User: The target is bacterial ribosomal RNA large subunit methyltransferase H: MTIKFLCVGKITESYLQEAIEDYLKRLRHYTSIEYREIKAEKRKKTENDLQIRQREYERLCQAITPQELVIALDEHGTAYSSLEFSQLLAQYQRRGEVKTVTFVIGGATGFAEEFLRKARAIVSLSCMTFPHQLCRLILVEQVYRAYTILAGEPYHKM

The starting design is a 69-residue minibinder: HDPYRDMLRRAAEAFMASPDAQGDPEVARQARLLLREIERWRAEGFEEKTLFIIFKSNKKFILEEARRQ

Predicted complex (target, then binder):
Amino acid sequence: MTIKFLCVGKITESYLQEAIEDYLKRLRHYTSIEYREIKAEKRKKTENDLQIRQREYERLCQAITPQELVIALDEHGTAYSSLEFSQLLAQYQRRGEVKTVTFVIGGATGFAEEFLRKARAIVSLSCMTFPHQLCRLILVEQVYRAYTILAGEPYHKM
Amino acid sequence: HDPYRDMLRRAAEAFMASPDAQGDPEVARQARLLLREIERWRAEGFEEKTLFIIFKSNKKFILEEARRQ
């Protein structure tokens, strides 16, 4: 099973980029990893947030095949404990039909409603609103933590 | 002791004592939520370097949101 991270926008802080790369390197010991950034949409002069979300939705759809299981990251999604999150990934891995699980982090304006409706799950990392670049670090750490739990390794504290 | 843990503790104390947190109840509230979340993640075994990065990045975000008025 491949874990794919699909993110809108670039990482601009070197300390975030380094931390994310470290966790991605650790993850590659457990499973196949894809990491992809797509261009963040710039607000056009007369554009509102909904129009930005629609253009980003179109770009996200171009980067996802129908066979990919999409998990959207949204502050209003379901919160999972680290153990529950590990069980969710184990469930997808057991089915054998799921080749790629794609975690999607949207742009600063969030997701189009159509994207959220098509996602298999909508997951929240915390009750706090985080900057989108920071959400990437927290997400890759949480996926790494889930794999250590599934492997029975001593990274996660009970 | 991990040096990032000491760095985070000092930075958190300075932030809570800062004019921004003392003068803006919303900044103070967001700071307390951030510190509560950091303690929860520390209890799960997050590395102290990662927690410090989370604090630094989210402090900047809290202050930027406050200035957008």
């Amino acid at each position: 099973m491949t874990i794919k991270f699909l993110c809108v926008g670039k990482i601009t802080e070197s300390y975030l980029q380094e931390a994310i790369e470290d966790y991605l390197k650790r993850l590659r010991h457990y499973t196949s990893i894809e990491y992809r950034e797509i261009k963040a949409e710039k607000r056009k002069k007369t554009e509102n947030d909904l129009q930005i979300r629609q253009r980003e939705y179109e770009r996200l759809c171009q980067a996802i095949t129908p066979q990919e299981l999409v998990i959207a990251l949204d502050e209003h999604g379901t919160a999972y404990s680290s153990l529950e999150f590990s069980q969710l990934l184990a469930q997808y891995q057991r089915r054998g039909e799921v080749k790629t699980v794609t975690f999607v982090i949207g742009g600063a304006t969030g997701f189009a409603e159509e994207f959220l409706r098509k996602a298999r799950a909508i997951v929240s990392l915390s009750c706090m609103t985080f900057p989108h670049q920071l959400c990437r670090l927290i997400l890759v750490e949480q996926v790494y933590r889930a794999y250590t739990i599934l492997a029975g390794e001593p990274y996660h504290k009970m | 002791h991990d040096p990032y843990r000491d760095m985070l503790r000092r930075a958190a104390e300075a932030f809570m004592a800062s004019p921004d947190a003392q003068g803006d109840p919303e900044v103070a509230r967001q700071a307390r939520l951030l510190l509560r979340e950091i303690e929860r993640w520390r209890a799960e075994g997050f590395e102290e370097k990662t927690l410090f990065i989370i604090f630094k990045s989210n402090k900047k975000f809290i202050l930027e949101e406050a200035r957008r008025q």

Where do they meet?

Reply: The binder's third and fourth helices cover a hydrophobic target patch formed by Met128, Phe130, Leu134, Leu137 and Ile138. The loop between those helices meets the target's Tyr23, Arg26, Glu141 and Arg145, and helix 4 also reaches its Glu13 and Tyr15. All structures and outcomes here are computed predictions, with no laboratory measurement behind them.

User: Take the best design so far as the reference in each round. Does binding go down with G45T/F46H?

Reply: Yes, predicted binding falls steeply. In the binder's loop, Phe46 rests against target Glu141 and Arg145, while Gly45 only grazes the surface. The variant cannot be placed reliably. Threonine may restrict the turn, or histidine may be too polar, but the pair doesn't separate these possibilities.

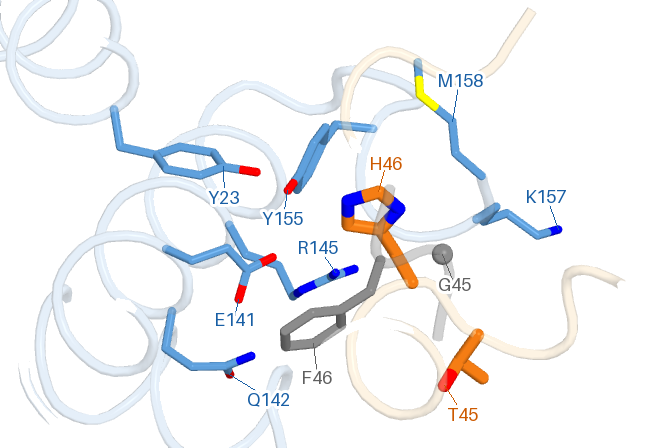
G45T/F46H near target Glu141, Arg145 and Tyr155, with old side chains gray, new ones orange and target residues blue. In every panel, a dashed line is a polar contact in that particular model; the text follows the consensus of the predictions, so the two can differ.

User: I only want substitutions that improve binding. Does F46L qualify?

Reply: It doesn't; predicted binding is flat, so the starting design remains the reference. Leucine keeps the packing against target Glu141 and gives up Arg145, suggesting that this loop position can manage without an aromatic ring.

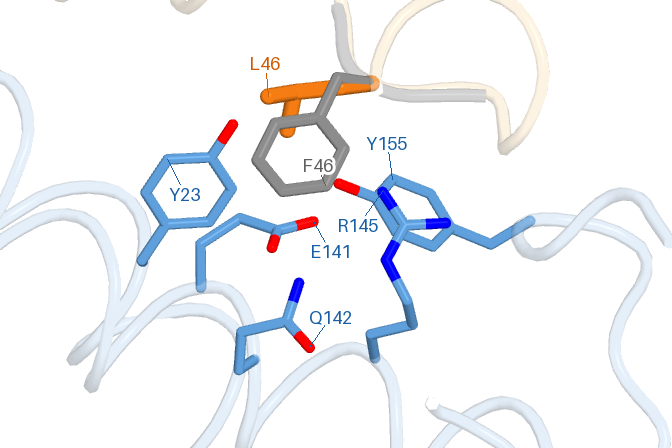
F46L beside target Glu141, Gln142 and Arg145.

User: Does the design bind better with E37Q/E47D?

Reply: No, it is predicted to bind about the same. In helix 3, Gln37 loses glutamate's hydrogen bond to target Ser126 and most of its contact with Met128. In the loop, Asp47 no longer lies against target Tyr155 but keeps the hydrogen bond to Tyr23 and the salt bridge to Arg26. A shorter acid apparently serves.

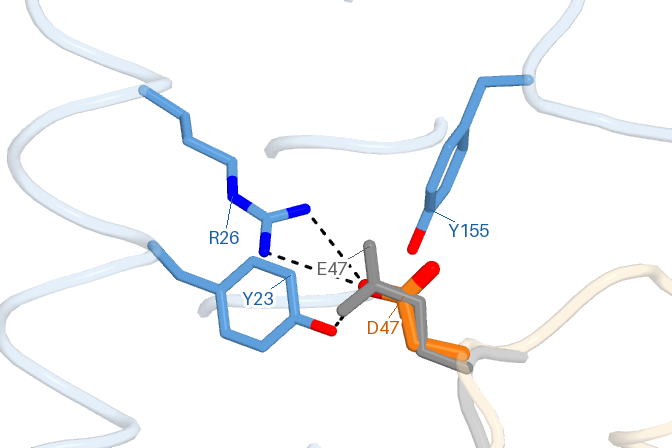
E47D with target Tyr23, Arg26 and Tyr155.

User: Claim: W41F/A43S binds better than the reference. Agree or disagree?

Reply: Agree, it is predicted to bind better and becomes the reference. In helix 3, Phe41 sits against target Phe130 and Ile138 as tryptophan does, while Ser43 loses alanine's faint touch on target Lys157. Binder Arg40 gains a hydrogen bond to the backbone of target Leu125, and binder Phe46 gains contact with target Gln142. The smaller ring may let the helix settle, though neither substitution is tested alone.

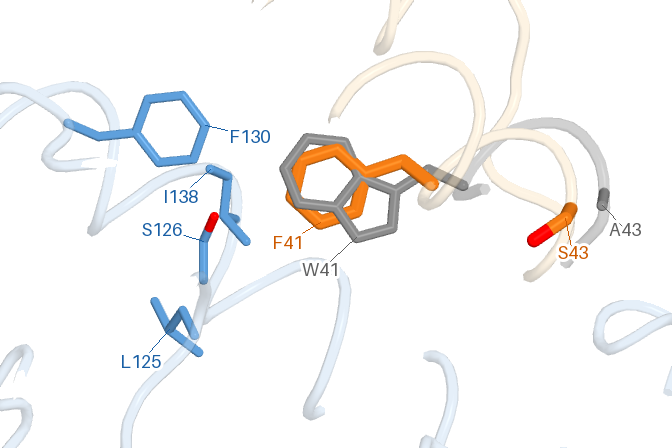
W41F/A43S near target Leu125, Phe130 and Ile138.

User: Briefly: E44Q/E47Q and binding?

Reply: Predicted to impair it severely. At the end of helix 3, Gln44 loses the backbone hydrogen bonds that Glu44 makes to target Arg145 and His156. Binder Gln47 still touches target Tyr155 but bonds to neither Tyr23 nor Arg26. Losing that salt bridge is a plausible cause, although both substitutions may contribute.

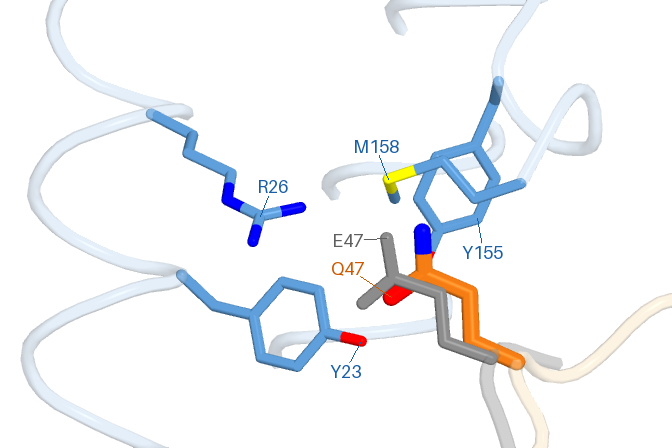
E47Q beside target Tyr23, Arg26 and Tyr155.

User: Does binding drop after F46H/E47K?

Reply: Yes, the prediction is a large drop, with no dependable bound arrangement. In the reference loop, Phe46 lies against target Glu141 and Gln142, and Glu47 pairs with target Arg26. Lysine would bring a positive charge toward that arginine, and histidine may add a penalty of its own.

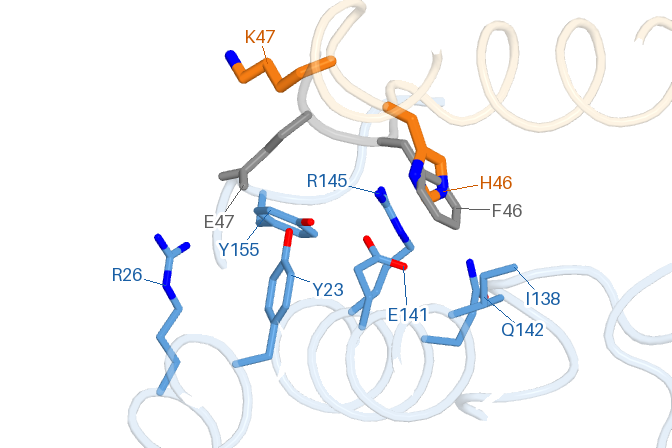
F46H/E47K near target Tyr23, Arg26, Glu141 and Gln142.

User: Does E44M qualify as an improvement?

Reply: It qualifies; predicted binding goes up, and Met44 joins the reference. It keeps the backbone hydrogen bond to target Arg145 but loses the one to His156, while binder Glu37 gains packing against target Ser126 and Phe130. The contacts don't clearly explain the gain; an uncharged, hydrophobic side chain may cost less to shield from water here.

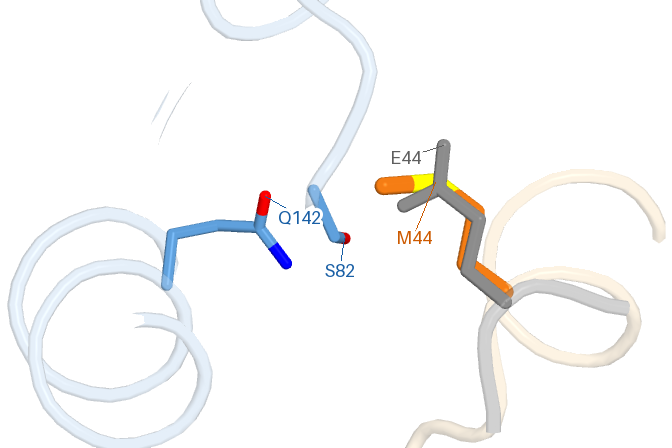
E44M with target Ser82 and Gln142.

User: Is the target bound better with R40I/K56Y?

Reply: No, predicted binding is worse. In helix 3, isoleucine cannot replace Arg40's hydrogen bond to the backbone of target Leu125, and binder Glu37 shifts its packing from target Ser126 and Phe130 to Met128. In helix 4, Tyr56 leans on target Tyr15 just as lysine does, which makes the lost arginine the likelier cause.

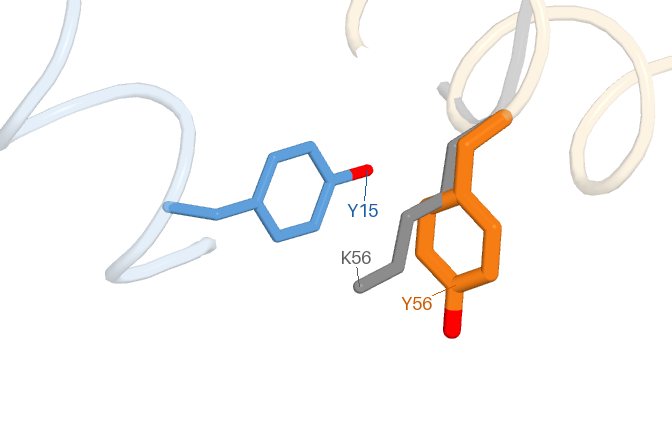
K56Y next to target Tyr15.

User: Claim: F46M/N58Q beats the reference. Agree or disagree?

Reply: Agree, modelled binding improves, and both substitutions carry forward. In the loop, Met46 keeps contact with target Glu141 but not Gln142. In helix 4, Asn58 touches target Phe130 and Leu134; the longer glutamine touches Met128 and Phe130 and hydrogen-bonds to the Thr129 backbone. Binder Met44 also gains packing on target Arg145 and backbone hydrogen bonds with His156 and Lys157, although binder Glu37 and Gly45 lose contacts. The new bonds may explain the gain, but the credit belongs to the pair.

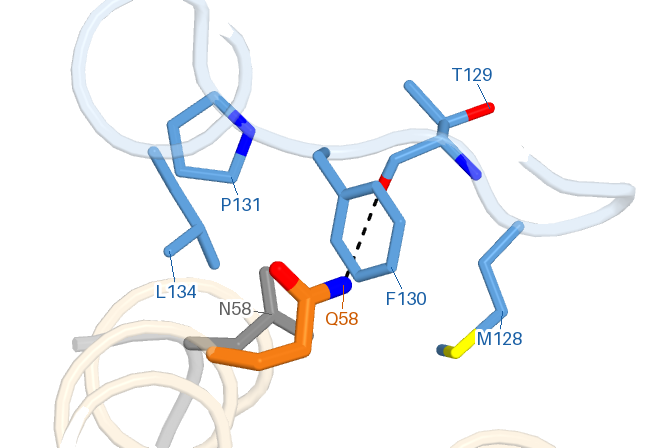
N58Q among target Met128, Thr129, Phe130 and Leu134.

User: In short: M46R and binding?

Reply: Predicted to weaken it greatly. The methionine rests against target Glu141, so arginine might seem a natural partner, yet no credible complex emerges. Target Arg145 is also close and may repel it. This loop position appears to favor nonpolar packing despite its charged neighbors.

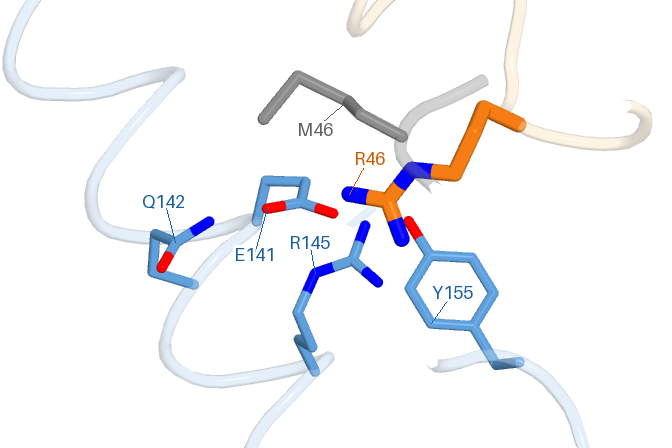
M46R laid onto the earlier design's pose, near target Glu141 and Arg145.

User: Does L33I/S57G lower binding?

Reply: No, it stays level in the prediction, and the reference stands. In helix 3, Ile33 meets target Met128 as leucine does. In helix 4, Gly57 loses most of serine's contact with target Tyr15 and Leu134, while binder Ile54 trades target Leu134 for Phe130. The serine seems to contribute little.

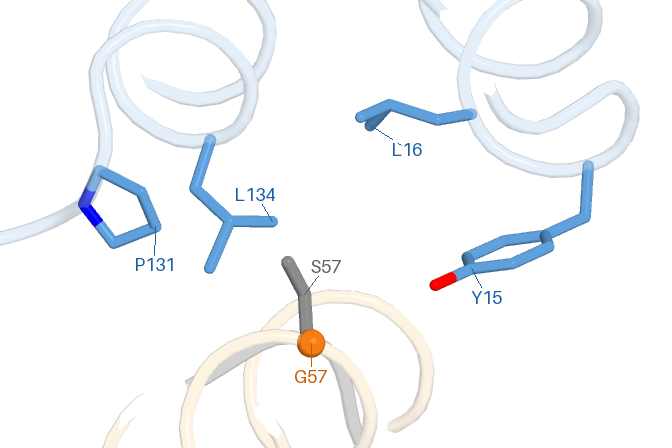
S57G near target Tyr15 and Leu134.

User: Does L33M/K56E make the cut for improved binding?

Reply: It doesn't; computed binding is flat. Binder Met33 preserves the contact with target Met128, while Glu56 loses lysine's contact with target Tyr15. That contact looks dispensable, and position 33 seems to accept several hydrophobic shapes.

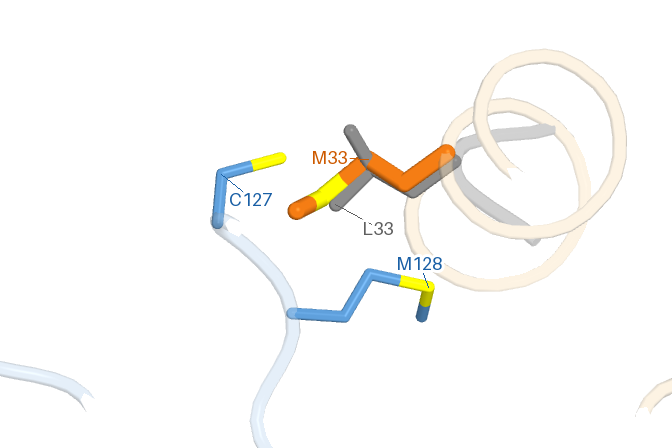
L33M beside target Cys127 and Met128.

User: Does Q30K/K60L bind any better?

Reply: No, the prediction is about the same. Position 30, in helix 3, only brushes target Met128 with either side chain. In helix 4, Leu60 gives up lysine's salt bridge to target Glu13 and just grazes Tyr15. That bridge may be worth little, as is common when water competes for the charges.

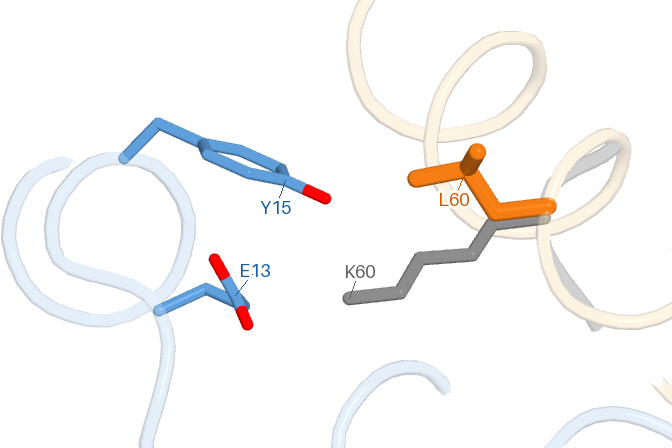
K60L with target Glu13 and Tyr15.

User: Claim: F41V/K60N is a better binder than the reference. Agree or disagree?

Reply: Disagree; it is predicted to bind far worse. Binder Val41 loses the ring's packing against target Phe130 and Ile138, and the hydrogen bonds from binder Arg40 to target Leu125 and binder Met44 to target His156 disappear. Binder Asn60 loses the bridge to target Glu13, but the previous round tolerates that loss, so suspicion falls on valine being too small.

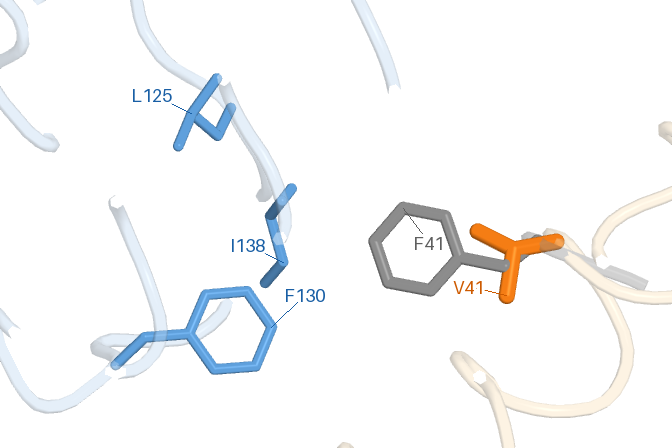
F41V near target Leu125, Phe130 and Ile138.

User: Briefly: what does M44W/S57Y do to binding?

Reply: No real effect is predicted, so the reference holds. Binder Trp44 packs against target Gln142 and His156 in place of Arg145, keeping backbone bonds to Arg145 and Lys157 but not His156. Binder Tyr57 retains serine's partners and adds target Glu13, Leu16, Pro131 and Gln133, with a hydrogen bond to the last. The contacts don't explain why this broader footprint brings no gain.

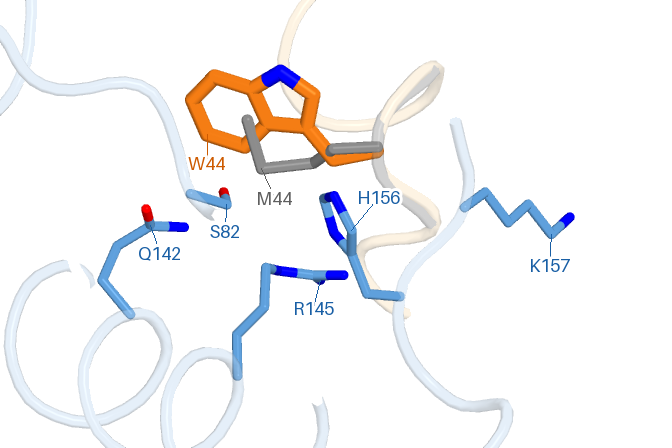
M44W among target Gln142, Arg145, His156 and Lys157.

User: Does binding go down with Q30L?

Reply: No, it is expected to stay level. Binder Leu30 settles against target Met128, which glutamine only skims. The nonpolar match is reasonable but apparently adds too little to matter, and it isn't kept.

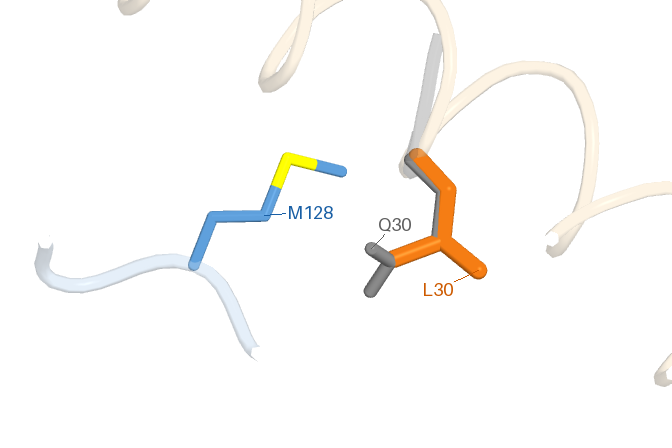
Q30L beside target Met128.

User: Does F41M/I54E qualify as a gain in binding?

Reply: It doesn't; predicted binding drops sharply, and the variant has no trustworthy placement. In the reference, binder Phe41 covers target Phe130 and Ile138, and Ile54, in helix 4, covers target Leu134 and Ile138. Burying glutamate on that hydrophobic surface is probably costly, and losing the ring may compound it.

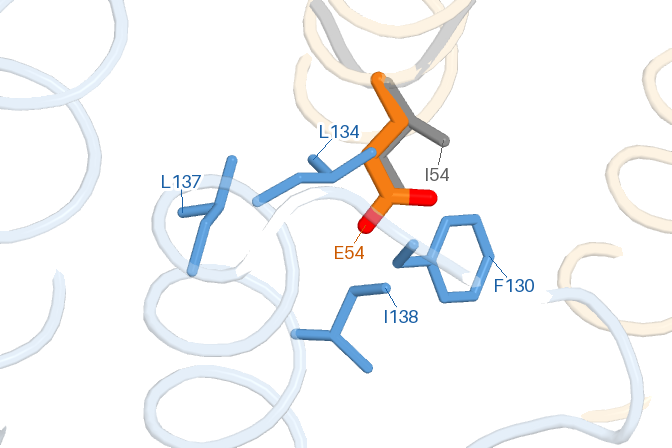
I54E near target Phe130, Leu134, Leu137 and Ile138.

User: Which design comes out best overall?

Reply: The one carrying W41F/A43S/E44M/F46M/N58Q, which has a confidently modelled interface and is predicted to bind far better than the start: HDPYRDMLRRAAEAFMASPDAQGDPEVARQARLLLREIERFRSMGMEEKTLFIIFKSQKKFILEEARRQ

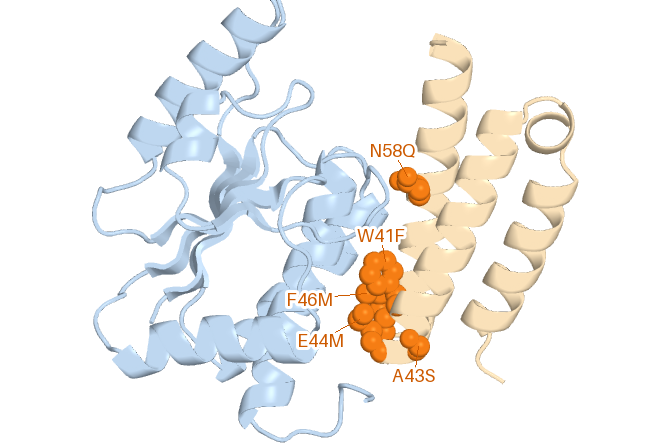
The whole final complex, with the target pale blue, the binder pale orange and side chains that differ from the start as orange spheres.

User: What does this target want from a binder?

Reply: The predictions favor a hydrophobic center, with binder Phe41 and Ile54 covering target Phe130, Leu134 and Ile138. Around it they favor polar anchors: an acid at binder position 47 for target Tyr23 and Arg26, arginine at 40 for the target's Leu125 backbone, and glutamine at 58 for its Thr129 backbone. Most of these preferences are inferred from paired substitutions.

Methionine does better than glutamate at binder position 44. Position 46 suits a nonpolar side chain, with methionine in the best design and leucine comparable to phenylalanine. Binder positions 30, 33, 56, 57 and 60 look more forgiving, and extra contact at 30 or 57 brings no predicted gain.

The clearest thing to avoid in the binder is arginine at 46. The paired results also argue against histidine there, a neutral or positive residue at 47, a small side chain at 41, a charge at 54, and giving up the arginine at 40.